A single tryptophan, the only one in its chain, sat in a loop at the binding site of the target, an outer membrane protein from Vibrio. All structures and binding effects described here were predicted by computation, and none was measured.

Target sequence: MYKHILTGSCALLLSACSSAPTPKPIHGENIMVNPEPVERPSELSQEVAMLSLVNAQLNITNSKLDAIMSVTPPPPVPRQEQYDRFVIHYAFNDTTTTLKEIEPILVAAESACRIEINGRTDGYEPTEIEKRVAHARANNIRNELVKYGFEPTMIFTSYLPSGDYAGRNWTDEGRAKNRRAEIDVFTECVDQ

Starting minibinder of 64 residues: MTKEEFLEILEKVAKYYGLKAELEPPKPEKNFFEASLVDKDGEVQGTVFYYDGILRIFLTKLPQ

Backbone model:
Amino acid sequence: MYKHILTGSCALLLSACSSAPTPKPIHGENIMVNPEPVERPSELSQEVAMLSLVNAQLNITNSKLDAIMSVTPPPPVPRQEQYDRFVIHYAFNDTTTTLKEIEPILVAAESACRIEINGRTDGYEPTEIEKRVAHARANNIRNELVKYGFEPTMIFTSYLPSGDYAGRNWTDEGRAKNRRAEIDVFTECVDQ
Amino acid sequence: MTKEEFLEILEKVAKYYGLKAELEPPKPEKNFFEASLVDKDGEVQGTVFYYDGILRIFLTKLPQ
């Protein structure tokens, strides 16, 4: 009755219903940048949080993990909407956008019913500086579109300072890809 | 969470979405984990990111 039995017994005790807060971005949607739990993990709280994740995994095979992900609200757009995506890349902490970068967006936007602008950074931590950079990237493009006559009510902005990476954030090339704004120009908005 | 626990979750998430997981090379002084979920063409389609006691999963695209 040694360590082999203890392994089996621990699995039963780890079967809990709760799972860690897991924002699940779908199709380029922003997820909450900061966790909202009242209790931020300390060393002991981190162990409890990890045990909760392990409990979810022990009872979650691929099908149960699938079920938890499936009860996340469905993608906000179950119907197919047509859009063109433009990406503007930035140097570190840069938030400025040139007319050359904006011009193709201005052309596409002439037939648009909705524009979504998502600001991103290469930050690991959602610091106040990274939030401001991500926000400014999206907001500066919005302001340029408004300056060229597009209605503010058709332009939606969001930002996420860390975690939604387009490239491997541990490489220089990946970080350059992550310092971006994504602009989705919708030309056919269904039943809006 | 330990690196081993992160890798176990990462493998399951990658399998669920039909993606390949690529882990950031280990740096012993870091207390966070980052992995990219990559499609067959090598394009990053998501991130699994553990920071400040919270595991986050980001997906840019989902299969229909």

The binder's strands and loops lay against that tryptophan, Trp170, and the target loops bearing Tyr124 and Tyr165, while its first helix touched target Met69. Each step altered the best design so far, called the reference.

## Step 1: F49Y

Binder Phe49, in strand 3, rested against target Tyr124. After F49Y, the binder was predicted to bind more tightly and became the reference. Tyr49 hydrogen-bonded to the backbone of target Tyr124 and touched Ser162 and Gly163, while a shift in pose paired binder Lys12 with target Asp66. The added hydroxyl probably gave the ring a polar anchor on the loop.

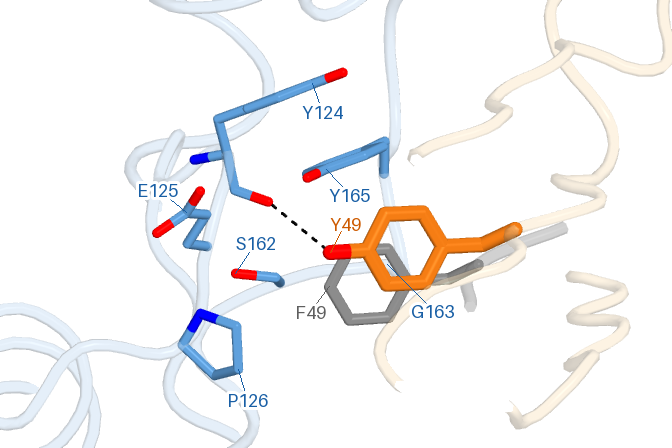
F49Y beside target Tyr124, Ser162 and Gly163, with the old side chain gray, the new one orange and target residues blue. Only one of the repeated predictions is pictured each time, with dashes for its possible hydrogen bonds; the text goes by what most predictions agree on, which may be fewer bonds.

## Step 2: F32Y

Phe32, in a binder loop, also leaned on target Tyr124. Within the binder, F32Y increased predicted affinity, and the swap was kept. Tyr32 touched the same residue. The adjusted pose gained a hydrogen bond from binder Glu34 to the backbone of target Asn169 but lost helix contacts with target Asn62 and Leu65. These contacts did not clearly explain the gain.

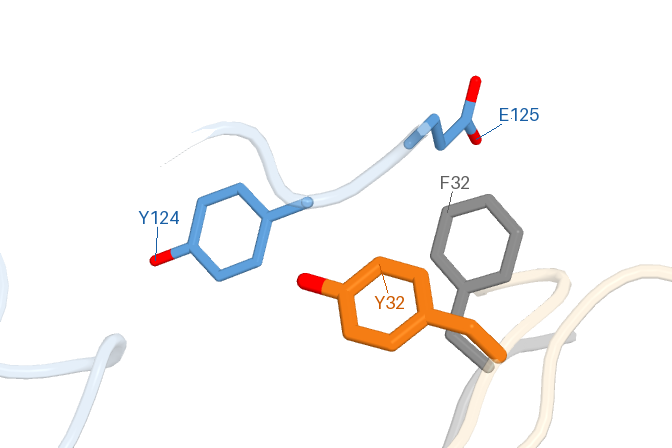
F32Y near target Tyr124 and Glu125, with the old binder laid onto the new pose.

## Step 3: E8K and E34L

Binder Glu8, in helix 1, had no steady partner. Glu34, in strand 2, touched target Tyr165, Asn169 and Trp170 and hydrogen-bonded to the Asn169 backbone. The model suggested that E8K and E34L together enhanced recognition of the target, and both entered the reference.

Lys8 only grazed target Asn62, whereas Leu34 lay against target Tyr124, Tyr165 and Trp170. Binder Glu24 also gained packing and a hydrogen bond with Tyr124. Leucine plausibly suited three aromatic neighbors better than a carboxylate did, although neither swap was tested alone.

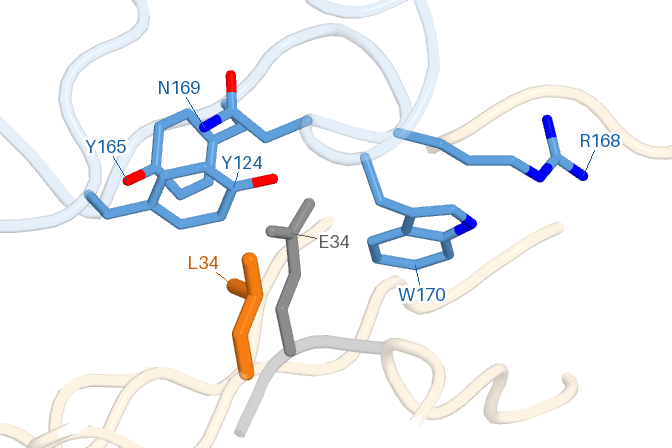
E34L among target Tyr124, Tyr165, Asn169 and Trp170.

## Step 4: P25I

Binder Pro25, in a loop, sat against target Trp170. Introducing P25I brought a large decline in predicted binding, and the swap was discarded. Ile25 touched target Tyr124 instead, and binder Leu34 also lost Trp170. Proline restricts the backbone and fits well against aromatic faces, so it may have both shaped the loop and held the tryptophan.

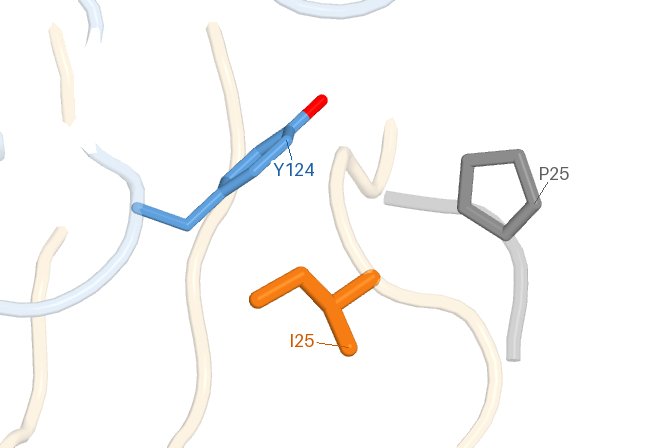
P25I near target Tyr124, with the old binder laid onto the new pose.

## Step 5: R56E

Binder Arg56, in strand 4, made no lasting contact with the target. The R56E variant was computed to bind on a par with the reference, which stayed unchanged. Glu56 found no partner either, which probably explained the tolerance of a reversed charge. Binder Glu24 and Leu34 lost their contacts with target Tyr124 at no apparent cost.

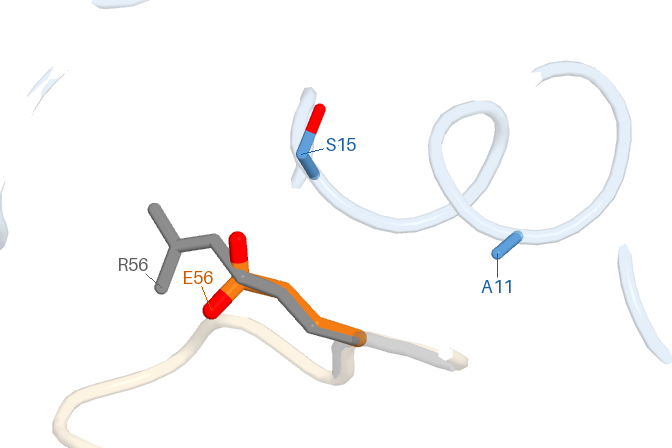
R56E with target Ala11 and Ser15, the old binder overlaid on the new pose.

## Step 6: Y49E

Binder Tyr49 held the backbone of target Tyr124 and covered Ser162 and Gly163. After Y49E, the binder was predicted to bind more loosely, so tyrosine stayed. Glu49 touched target Gly163 and Tyr165 and hydrogen-bonded to the Asp164 backbone, but binder Thr47 lost its bond to the Tyr165 backbone. A new hydrogen bond apparently could not offset losing the ring and placing a negative charge by an acidic loop.

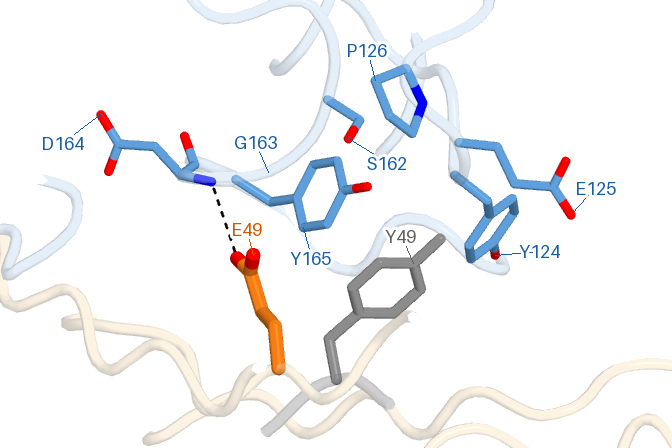
Y49E beside target Tyr124, Gly163, Asp164 and Tyr165.

## Step 7: K8R and V38I

Binder Lys8 brushed target Asn62, and binder Val38, in strand 2, brushed target Arg168. Together, K8R and V38I decreased predicted affinity and were dropped. Arg8 lightly touched target Leu58, Ile38 stayed at the edge of Arg168, and the backbone of binder Gly42 lost its hydrogen bond to that arginine. Extra bulk at position 38 may have disturbed the nearby loop, but the two effects could not be separated.

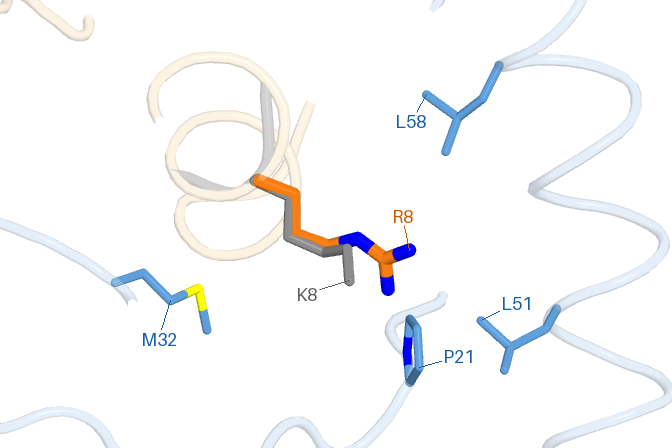
K8R with target Pro21, Met32, Leu51 and Leu58, the old binder overlaid on the new pose.

## Step 8: L55S

Binder Leu55, in strand 4, had no regular partner on the target. The model suggested that L55S severely hindered recognition, and leucine was retained. In the altered pose, Ser55 grazed target Leu44 and Gln46, while contacts with target Met69, Glu125 and Trp170 were lost. Leucine may have supported the binder's own hydrophobic core, a role that a small polar serine would fill poorly.

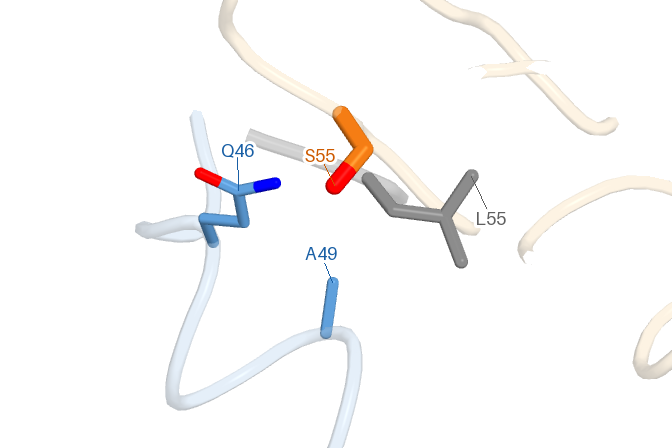
L55S near target Gln46 and Ala49, with the old binder laid onto the new pose.

## Step 9: Y49M and R56S

Binder Tyr49 linked the target's Tyr124 backbone with Ser162 and Gly163, while binder Arg56 had no steady contact. Introducing Y49M and R56S produced a decline in modelled binding, and neither was kept. Met49 only skimmed target Tyr124 and Tyr165, and Ser56 skimmed target Ile31. Methionine's lack of a ring and hydroxyl was a likely cause, though R56S may have contributed.

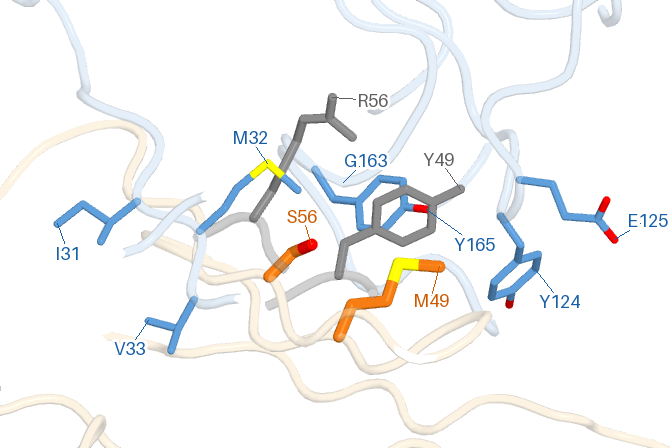
Y49M and R56S with target Ile31, Tyr124, Gly163 and Tyr165.

## Step 10: Y16N

Binder Tyr16, in helix 1, lay against target Met69 and Pro74. The Y16N variant was predicted to bind about as well as the reference and was not adopted. Asn16 made no steady contact, suggesting that the ring's packing had contributed little.

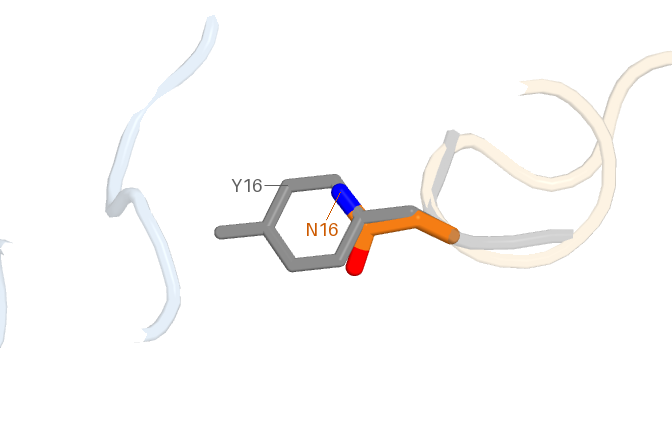
Y16N, with the old binder laid onto the new pose and no target residue close enough to draw.

## Step 11: E24G

Binder Glu24, in a loop, hydrogen-bonded to target Tyr124 and touched both it and Trp170. After E24G, the binder was expected to bind more loosely, and the reference stood. Gly24 scarcely reached Trp170, and binder Asn31 and Thr47 lost hydrogen bonds to the target. Since Glu24 had parted from Tyr124 harmlessly in step 5, reduced tryptophan packing or a more flexible loop seemed the likelier cause.

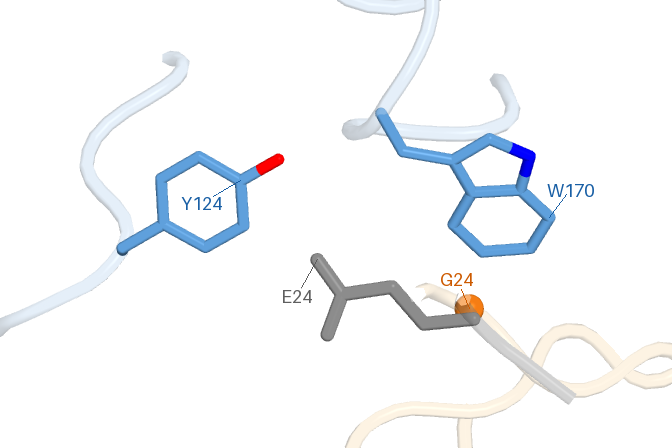
E24G beside target Tyr124 and Trp170.

## Step 12: Y51D

Binder Tyr51, in strand 3, rested on target Glu125 and Pro126. The Y51D change greatly decreased predicted affinity and was rejected. Asp51 gave up that packing and brought its negative charge close to Glu125. Repulsion probably compounded the loss of the ring.

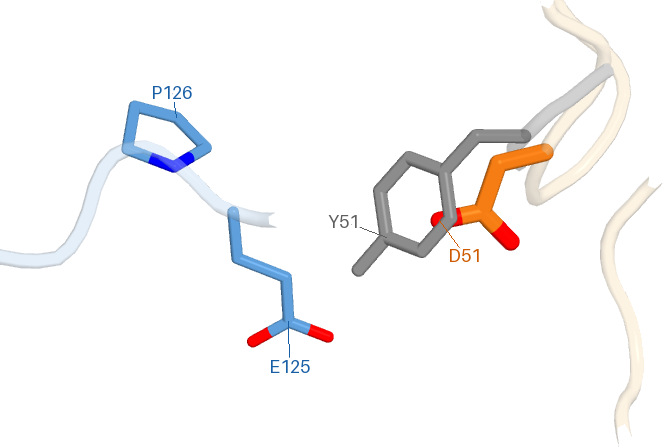
Y51D beside target Glu125 and Pro126.

## Step 13: I9T and E22D

Binder Ile9, in helix 1, touched target Leu65. Binder Glu22, in strand 1, formed a salt bridge with target Arg168 and touched Trp170. The model suggested that I9T with E22D left recognition essentially unaffected, and the reference remained. Thr9 and Asp22 lost the packing contacts, and binder Gly42 lost its hydrogen bond, but the salt bridge survived. Charge may have mattered more than length at position 22.

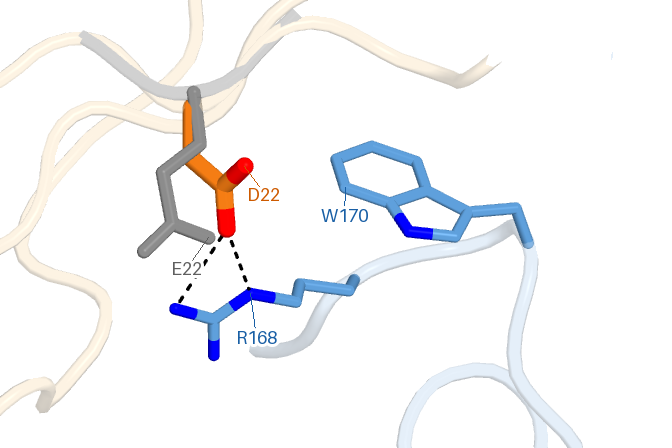
E22D near target Arg168 and Trp170, with the old binder laid onto the new pose.

## Step 14: Y49S

The ring of binder Tyr49 lay over target Ser162 and Gly163, with a hydrogen bond reaching the Tyr124 backbone. Introducing Y49S gave a steep decline in predicted binding, so it was set aside. Ser49 made no steady contact, and contacts with target Met69, Glu125 and Trp170 disappeared elsewhere. A hydroxyl was apparently of little use without the ring's reach and surface.

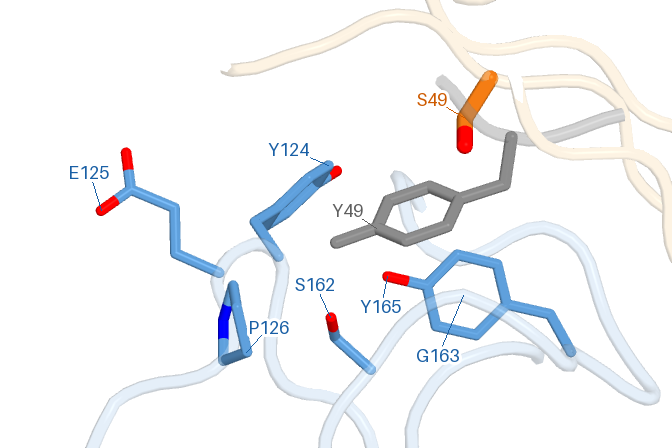
Y49S with target Tyr124, Ser162 and Gly163.

## Step 15: V38W

Binder Val38 made only glancing contact with target Arg168. The V38W variant was computed to bind far more loosely than the reference and was discarded. Trp38 did lie against Arg168, but the hydrogen bond from binder Gly42 was lost, as in step 7. That bond had also vanished without penalty in step 13, so crowding by the larger side chain was a more plausible explanation.

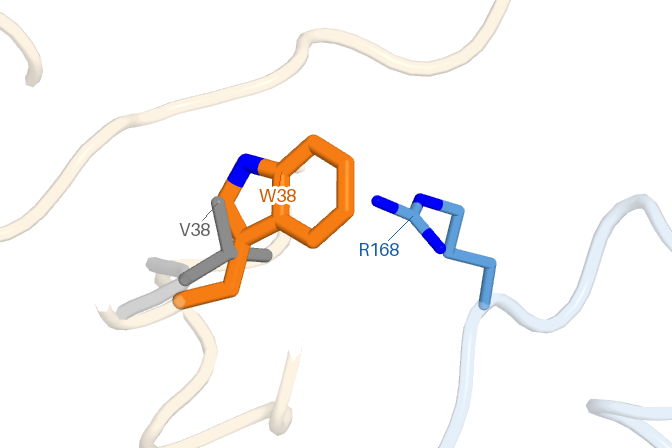
V38W beside target Arg168.

## Step 16: Y51N and L55F

Binder Tyr51 covered target Glu125 and Pro126, while binder Leu55 had no steady target contact. After Y51N and L55F, the binder was predicted to bind more loosely, and neither swap was kept. Asn51 hydrogen-bonded to Glu125, binder Asn31 lost its own bond to that residue, and Phe55 found no target partner. The polar contact probably failed to replace the ring's packing, although L55F may have shared the blame.

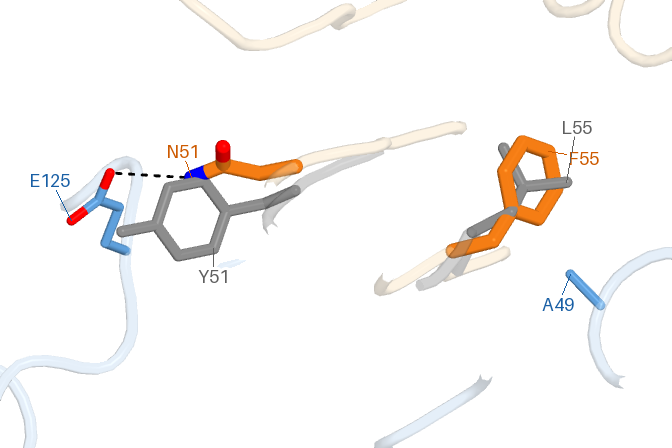
Y51N and L55F with target Ala49 and Glu125, the old binder overlaid on the new pose.

## What the target asked of a binder

The best design came from step 3 and carried E8K, F32Y, E34L and F49Y. It was predicted to bind far better than the starting design, through a confidently modelled interface.

Final sequence: MTKEEFLKILEKVAKYYGLKAELEPPKPEKNYFLASLVDKDGEVQGTVYYYDGILRIFLTKLPQ

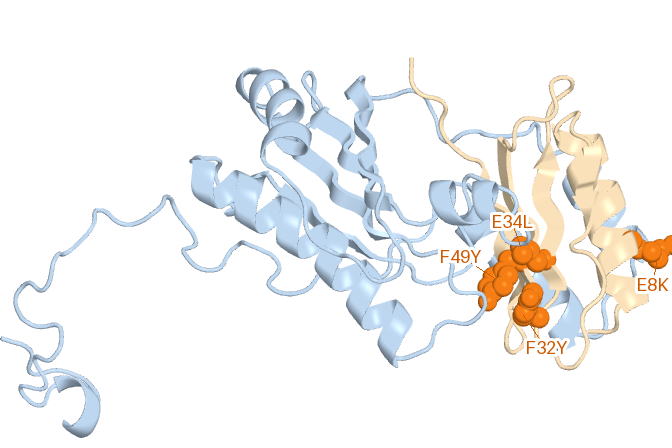
The final complex, with the target pale blue, the binder pale orange and side chains that differ from the start as orange spheres.

The predictions favored tyrosines at three binder positions: 49 to join ring packing with a hydrogen bond to the target backbone, 51 to cover target Glu125 and Pro126, and 32 to meet target Tyr124. Around target Trp170 they favored binder Pro25 and Glu24, with Leu34 supported only as part of a pair. Either acid at binder position 22 could reach target Arg168. Binder Val44, Thr47 and Phe58 also lined the interface but were never varied, while positions 9, 16 and 56 tolerated change.

The predictions argued against removing the ring at binder position 49 or 51, placing an acid beside target Glu125, and disturbing the binder loop at positions 24 and 25. They also disfavored bulk at binder position 38 and serine at 55, even though the original residues there had little or no contact with the target.